# Mutational analysis of an antibody Fv modelled against a Flavobacterium acyl carrier protein

The target was an acyl carrier protein from an unclassified Flavobacterium.

Target sequence: MDKAEFIEKVKEQFLDPVDDLGFDDNFRDFGSYDSLTGMTIMVMIKDEFGYDITEADYRNQKTIQQLFDLVTSRTA

Starting Fv, numbered sequentially along each chain: VH: QVQLVQSGPEVKKPGTSMKISCKASGFTSSYFLIQWVRQARGQRLEWIGWIHIRNGYTNYAQKFQERVTITRDMSTSTAYMELSSLRSEDTAVYYCAALEDLETGVDYWGQGTLVTVSS VL: DIQMTQSPSSLSASVGDRVTITCRASQSIDTLVNWYQQKPGRAPKLLIYATSNLQSGVPSRFSGSGSGTDFTLTISSLQPEDFATYYCQQLSWDQMTFGQGTKLEIK

Structure prediction before any mutation:
């Protein structure tokens, strides 16, 4: 999965559309982000990459770029 | 007014499967989780798994991973939990509970469904 | 998997007593711990969410605290209606593990 596909998958987990979310934005600051958004993003990472991300590692990532870099570094 | 209504009690033989439903009403959207929890007589609460109603993602407790399937119908906001290869130790009350946000105190539980597994 | 160990497993107390029930996680966890009260034949009732927040309609004699591995539920002055079983639950994305429960009985 490339970075463009990854950010679209992340956006799908939000309650409301977040069309303006970019790679360098803090995604927790967008729209309807809540605990369920975070949970489904972590499940998406497990399903798409086979990576059981910890809540600590997830919480340390502020941007989609950082999250993608973490996920791909742990699965490359 | 949020309400969870579960399907009625069941009596099953060992080696068969059971499937119970949990219909959620009164939510403003399908953006919530249903978790399944069971309790055998005199025993602890045991978490089975959750499903997100809108996207269908699931997580299962490791103990149940090989025997449980949780599904949903988004249009009716109904979750289903199926447990296969039943044993007598699966005799319990099965609860569903809804979660809209883990950081607010929303607490909706179904009435419970007794499943009895006996020869 | 994360295990939640409650202590004590049971206790006897008198009306008016201060009661403390603890949960210990097998590894450090985030602050999302719920506490429930359960009476026989009934679904659990949420008392405390996110470790320390009192659920609406729950008497203020209930309080919660903790972080890391150690979490507590406190009842400041026990009332007759408080005799029940109490459970903690940790709520992480991949597991929502309950403690084994604490049965609180009248002395």
């Amino acid at each position: 999965m490339d970075k463009a596909e990854f950010i679209e998958k992340v956006k799908e987990q939000f309650l409301d559309p977040v069309d303006d979310l970019g790679f360098d934005d803090n995604f927790r600051d967008f729209g309807s982000y809540d605990s369920l958004t975070g949970m489904t993003i972590m499940v998406m990472i497990k399903d798409e990459f086979g990576y059981d991300i910890t809540e600590a590692d997830y919480r340390n990532q502020k941007t989609i770029q950082q999250l993608f870099d973490l996920v791909t570094s742990r699965t490359a | 007014q949020v309400q969870l209504v579960q399907s009625g009690p069941e009596v099953k033989k060992p080696g068969t499967s059971m499937k119970i439903s949990c219909k959620a009403s009164g939510f403003t959207s399908s953006y919530f989780l249903i978790q399944w929890v069971r309790q055998a007589r005199g025993q602890r609460l045991e978490w089975i798994g959750w499903i997100h109603i809108r996207n269908g993602y699931t997580n299962y407790a490791q103990k149940f991973q090989e025997r449980v399937t949780i599904t949903r119908d988004m249009s009716t906001s109904t979750a289903y939990m199926e447990l296969s290869s039943l044993r007598s130790e699966d005799t319990a009350v099965y609860y569903c509970a809804a979660l809209e946000d883990l950081e607010t105190g929303v607490d909706y539980w179904g009435q419970g469904t007794l499943v009895t597994v006996s020869s | 998997d994360i295990q939640m160990t409650q202590s004590p497993s049971s206790l006897s107390a008198s009306v008016g007593d201060r009661v403390t029930i603890t949960c210990r996680a097998s590894q450090s966890i985030d602050t999302l711990v719920n506490w429930y009260q359960q009476k026989p034949g009934r679904a659990p009732k949420l008392l405390i969410y996110a470790t320390s927040n009192l659920q609406s309609g729950v008497p203020s004699r209930f309080s919660g605290s903790g972080s890391g591995t150690d979490f507590t539920l406190t009842i400041s002055s026990l009332q007759p209606e408080d005799f029940a079983t109490y459970y903690c639950q940790q709520l992480s994305w991949d597991q929502m593990t309950f403690g084994q429960g604490t049965k609180l009985e009248i002395k």

All structures and binding outcomes described here were computed, and none was measured.

## 1. VH T58V and VL L91M

For VH T58V with VL L91M, predicted binding was essentially flat. VH position 58, in CDR-H2, only grazed target V43 as either threonine or valine, and neither side chain at VL 91, in CDR-L3, made steady contact. The starting design remained the reference.

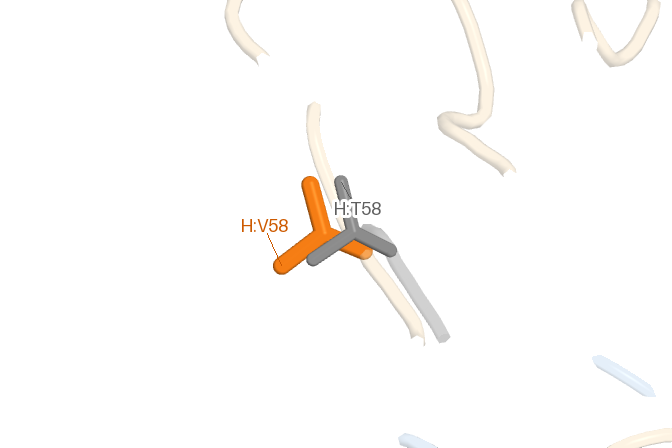
VH T58V, with no target residue near enough to draw; close-ups show old side chains in gray, new ones in orange and target residues in blue. Each close-up shows one of several predicted models, with close polar atoms joined by dashes; only those that persist from model to model count as bonds in the text.

## 2. VH R54L and L102F

Set against the reference, the VH R54L/L102F variant was a far weaker predicted binder. VH R54, in CDR-H2, had hydrogen-bonded to the backbone of target E12, F14 and L15; leucine, lacking side-chain donors, made no steady contact. VH F102, in CDR-H3, kept its predecessor's contacts with target S35 and M39 and added L36. Losing the arginine was therefore the likelier cause.

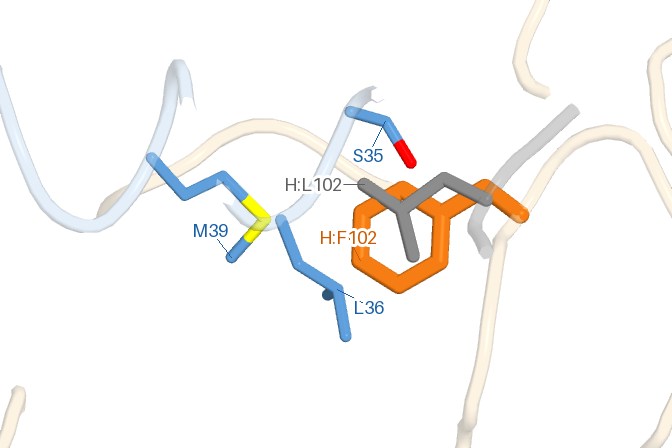
VH L102F with target S35, L36 and M39.

## 3. VH S29N and D107E

All told, the VH S29N/D107E variant was predicted to bind more strongly, and it became the reference. The contacts did not explain the gain. VH position 29, in CDR-H1, skimmed target L15 before and after, VH 107 in CDR-H3 had no steady partner, and VL M96 lost its packing against target M39.

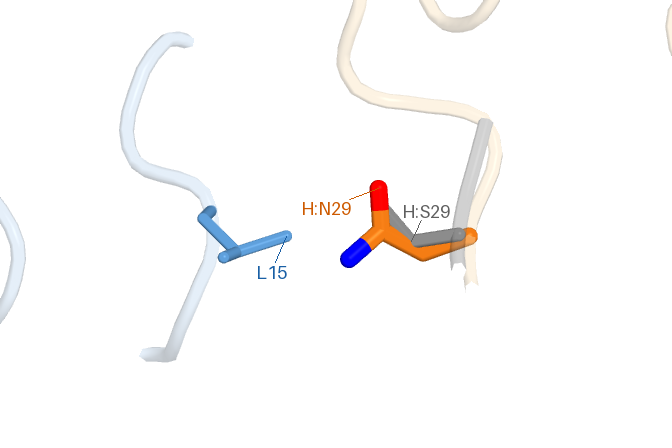
VH S29N beside target L15.

## 4. VH F32Y, VH R54N and VL D30E

With VH F32Y, VH R54N and VL D30E, predicted binding deteriorated. VH N54 lost the arginine's hydrogen bonds to the target backbone, probably through insufficient reach. VH Y32 remained marginal to target L36, while VL E30, in CDR-L1, preserved the salt bridge to target R59 but not the accompanying packing. The reference was retained.

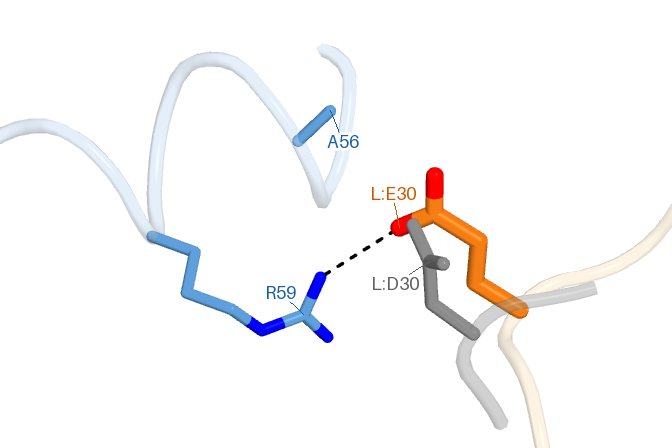
VL D30E with target A56 and R59.

## 5. VH Y31L and VL D30S

With VH Y31L and VL D30S in place, the target was predicted to be engaged far worse than by the reference. No reliable binding orientation emerged. VH Y31, in CDR-H1, had rested against target F14, L15 and L36 and hydrogen-bonded to Q13 and T37, a dual role unavailable to leucine. Serine also removed the charge that had paired with target R59.

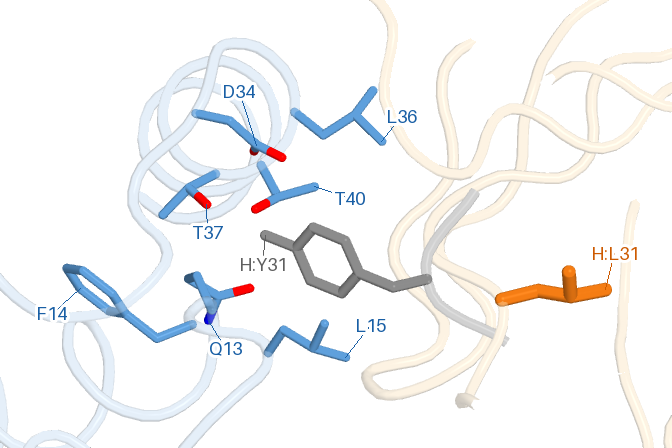
VH Y31L with target Q13, F14, L15, L36 and T37 among the surrounding residues.

## 6. VH N29Y and VL S92L

Modelling indicated that VH N29Y with VL S92L greatly weakened the interface, and neither was kept. Both larger side chains gained packing, the tyrosine against target L15 and the CDR-L3 leucine against target E55, while VL D30 stopped packing against target R59. Leucine is a poor partner for a carboxylate, but the contacts did not account for so large a decline.

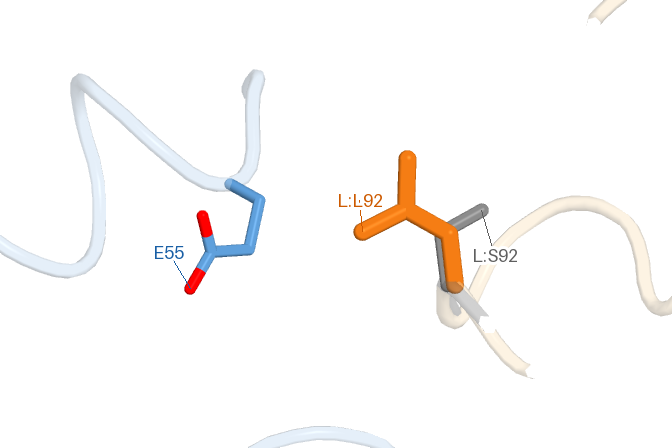
VL S92L beside target E55.

## 7. VH L102I and VL W93G

For VH L102I with VL W93G, predicted binding rose. This was despite the removal of a CDR-L3 tryptophan that had covered target M39, M42, V43, K46 and E55; glycine made only glancing contact. VH I102 exchanged its interactions with target S35 for packing against L36 and retained M39. VH N59 newly met target V43 and hydrogen-bonded to K46, suggesting that the interface had resettled. Both mutations entered the reference, with their separate contributions unresolved.

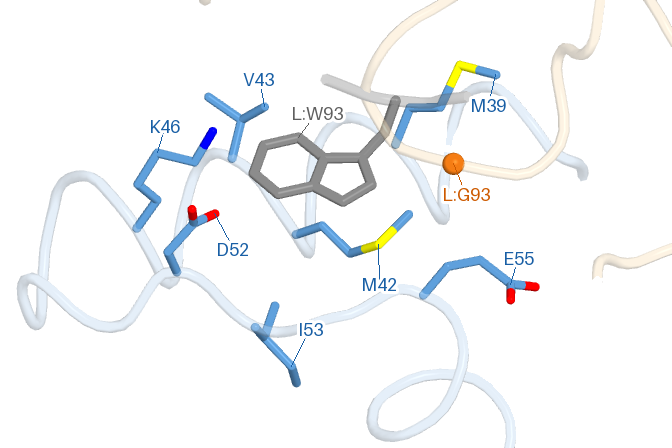
VL W93G with target M39, M42, V43, K46 and E55 among its neighbours.

## 8. VH E100D and VL D30F

Compared with the updated reference, the VH E100D/VL D30F variant was a much weaker predicted binder. VL F30 lay against target R59, which the aspartate had by then only brushed. VH D100, in CDR-H3, approached target D34, an unfavorable pairing of acids. Hydrogen bonds from VH R54 to target E12 and VH E103 to target S35 disappeared, hinting at a wider disturbance.

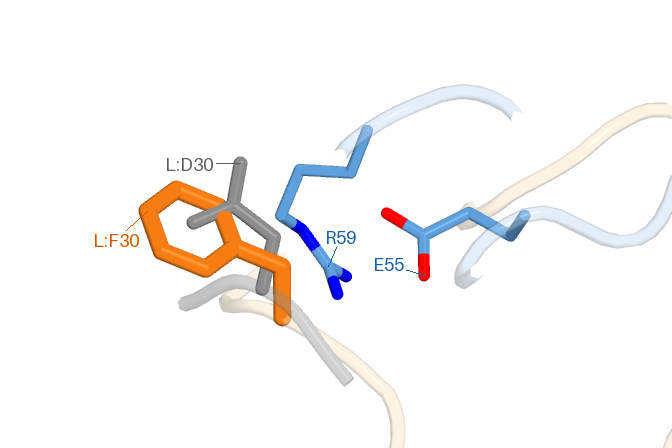
VL D30F with target E55 and R59.

## 9. VH N55S and Y57T

Overall, the VH N55S/Y57T variant was predicted to bind far more weakly and was discarded. Both mutations shortened CDR-H2 side chains. Serine lost the asparagine's hydrogen bond to target Q13, and threonine reached only V43, whereas tyrosine had spanned target V43, M44 and D47. New contacts from VH Y31, W50 and R54 apparently did not compensate.

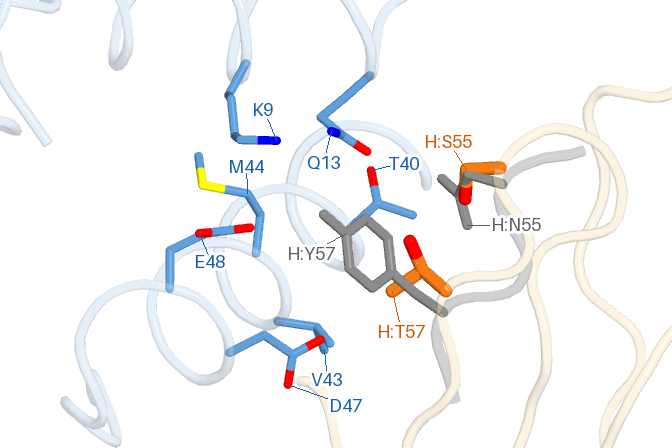
VH Y57T and N55S with nearby target residues including Q13, V43, M44 and D47.

## 10. VH Y31F and F32M

Following VH Y31F and F32M, predicted binding deteriorated sharply, leaving the reference unchanged. The variant could not be placed confidently on the target. Phenylalanine retained the ring at VH 31 but lacked the hydroxyl suited to hydrogen bonding with target Q13 and T37. Since VH F32 had scarcely met target L36, the hydroxyl was the more plausible loss, although it was not tested alone.

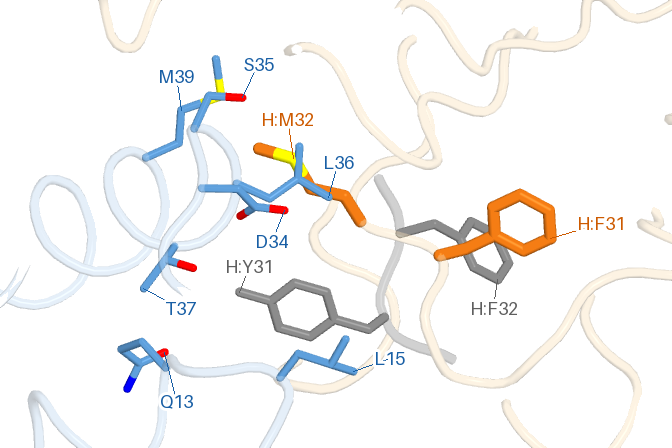
VH Y31F and F32M laid onto the earlier design's pose, near target Q13, L15, L36 and T37.

## 11. VH Y31R, VH R54K and VL S92G

With VH Y31R, VH R54K and VL S92G in place, modelled engagement was much poorer than in the reference. VH R31 kept only the contact with target L15. VH K54 lost the backbone hydrogen bonds to target E12, F14 and L15, suggesting that positive charge could not substitute for arginine's branched array of donors. VL G92 gave up only marginal contacts.

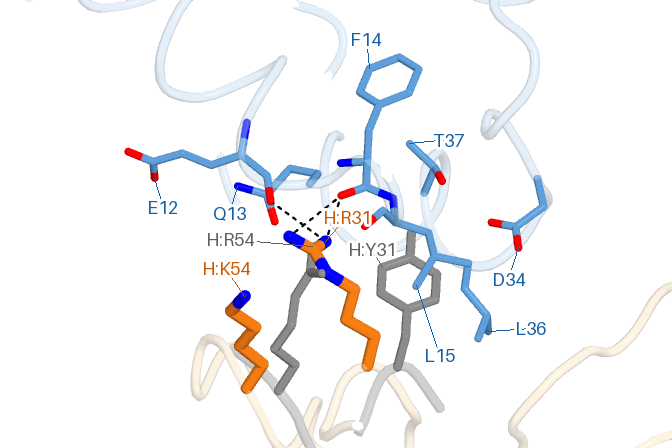
VH Y31R and R54K with target E12 to L15, D34, L36 and T37.

## 12. VH N29G, VH N59L and VL D30E

The model indicated that VH N29G, VH N59L and VL D30E together severely weakened the interface, and they were not retained. No dependable complex was obtained. Leucine at VH 59, in CDR-H2, could not reproduce the asparagine's hydrogen bond to target K46. The other positions had been peripheral, although glycine might have loosened CDR-H1.

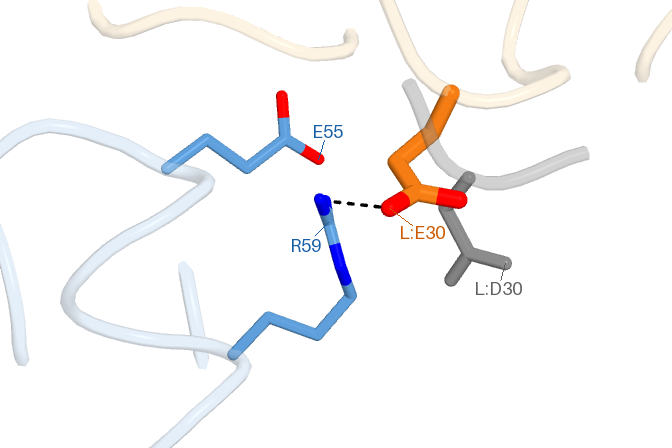
VL D30E with target E55 and R59.

## 13. VH F32R, VH Y57V and VL I29T

For VH F32R, VH Y57V and VL I29T, predicted binding fell steeply, and the reference stood. The binding orientation was again uncertain. Valine was probably too short to cover target V43, M44 and D47 as VH Y57 had. VH F32 and VL I29 had made little target contact, but polar replacements might have unsettled their loops.

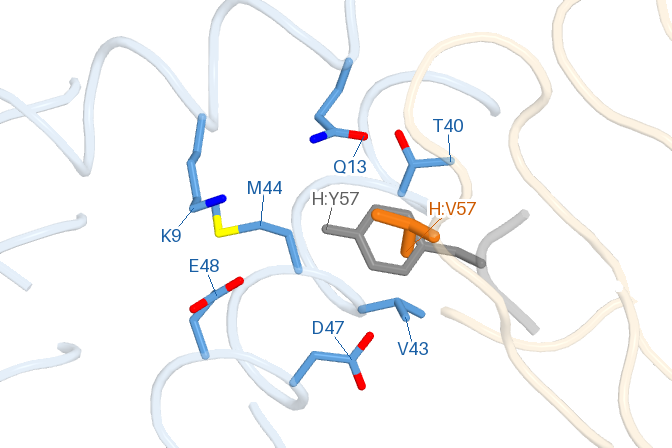
VH Y57V with nearby target residues including T40, V43, M44 and D47.

## 14. VH F32Y, VH H52F and VL D94L

Set against the reference, the variant carrying VH F32Y, VH H52F and VL D94L was a stronger predicted binder. In CDR-L3, an aspartate close to the like-charged target D52 gave way to a leucine nestled against target M39, M42 and V43. VH F52, in CDR-H2, kept the histidine's contact with target T40 and added L36, while VH Y32 stayed peripheral. Added hydrophobic contact and relief of repulsion plausibly both helped. All three mutations were carried forward.

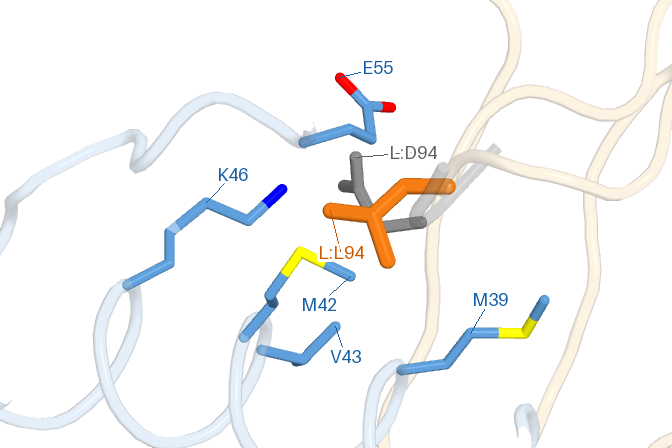
VL D94L with target M39, M42, V43, K46 and E55.

## 15. VH Y31S, VL L32F and VL L94I

Taken together, VH Y31S, VL L32F and VL L94I gave far weaker predicted binding than the new reference. VL I94 preserved the contacts with target M39, M42 and V43, and VL F32, in CDR-L1, gained packing against target S35. VH S31, however, retained only target L15 and lost the hydrogen bonds to Q13 and T37, again implicating removal of the tyrosine.

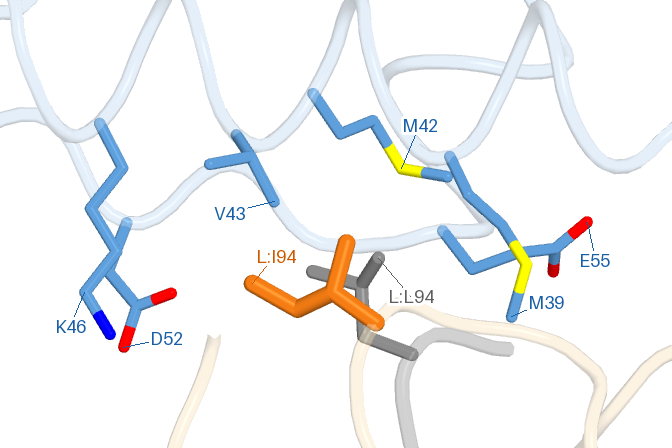
VL L94I with target M39, M42 and V43 among its neighbours.

## 16. VH L33M, W50P and N59E

With VH L33M, W50P and N59E, predicted binding worsened markedly, and the variant was set aside without a credible modelled orientation. VH L33, in CDR-H1, had contacted target L36, and VH N59 had hydrogen-bonded to target K46. Proline seemed the most disruptive substitution, since it removed the CDR-H2 indole lying against target M39 and V43 and constrained the backbone.

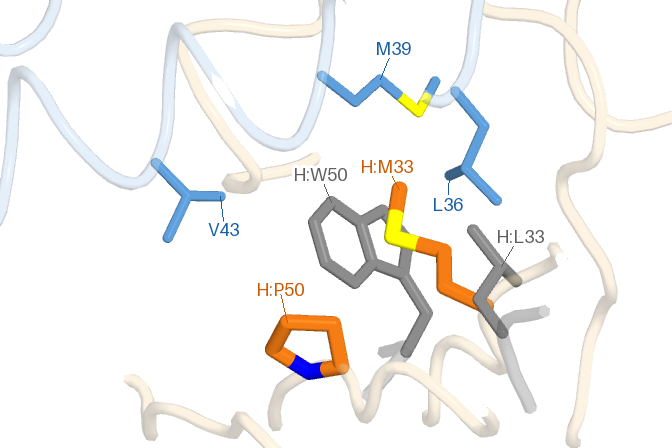
VH W50P and L33M with target L36, M39 and V43.

## 17. VH F52W and Y57R

With VH F52W and Y57R in place, the target was predicted to be engaged less well than by the reference. VH R57 kept target V43 and M44 and formed salt bridges with D47 and E48, but lost T40 and approached the like-charged K9. VH W52 retained target L36 and T40, yet VH Y31 lost L36 and VH W50 lost M39, possibly through crowding.

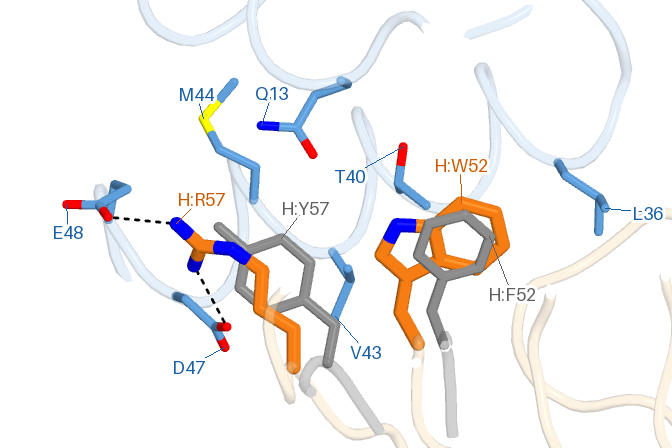
VH Y57R and F52W with target L36, T40, V43, M44, D47 and E48 among the residues drawn.

## 18. VH F52L, VH Y57F and VL L94M

Modelling suggested that VH F52L, VH Y57F and VL L94M greatly weakened the interface, so none was adopted. Each stayed hydrophobic but covered less of the target: VH L52 lost L36, VH F57 lost M44 and D47, and VL M94 lost M39. VH Y31 and N55 also lost their hydrogen bonds to target Q13. Shape thus appeared to matter alongside hydrophobicity.

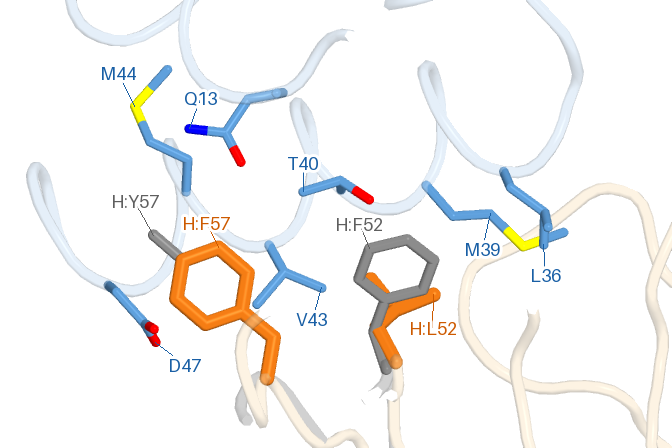
VH Y57F and F52L with target Q13, L36, M39, T40, V43, M44 and D47.

## The final design and the target's preferences

Variant 14 was the best overall, with a confidently modelled interface and far stronger predicted binding than the starting Fv. It carried VH S29N, F32Y, H52F, L102I and D107E, together with VL W93G and D94L.

Final sequence: VH: QVQLVQSGPEVKKPGTSMKISCKASGFTNSYYLIQWVRQARGQRLEWIGWIFIRNGYTNYAQKFQERVTITRDMSTSTAYMELSSLRSEDTAVYYCAALEDIETGVEYWGQGTLVTVSS VL: DIQMTQSPSSLSASVGDRVTITCRASQSIDTLVNWYQQKPGRAPKLLIYATSNLQSGVPSRFSGSGSGTDFTLTISSLQPEDFATYYCQQLSGLQMTFGQGTKLEIK

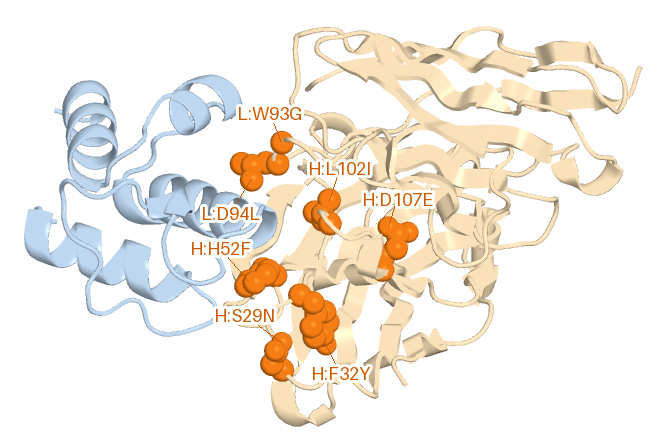
The final complex, with the target in pale blue, the binder in pale orange and side chains differing from the start as orange spheres.

Because mutations were always combined, preferences at individual positions remained inferences. The predictions favored well-fitted hydrophobic side chains over the target's helical surface at L36, M39, T40, M42, V43 and M44: aromatic residues at VH W50, F52 and Y57, and aliphatic ones at VH L33, VH I102 and VL L94, with glycine at VL 93. They also favored specific polar partners: tyrosine at VH 31 for target Q13 and T37, arginine at VH 54 for the backbone of target E12, F14 and L15, and asparagines at VH 55 and 59 for target Q13 and K46, respectively.

The predictions argued against replacing VH Y31, R54 or Y57, even conservatively, against an acid at VL 94 near target D52, and against adding bulk or salt bridges at the expense of the existing hydrogen bonds and hydrophobic fit.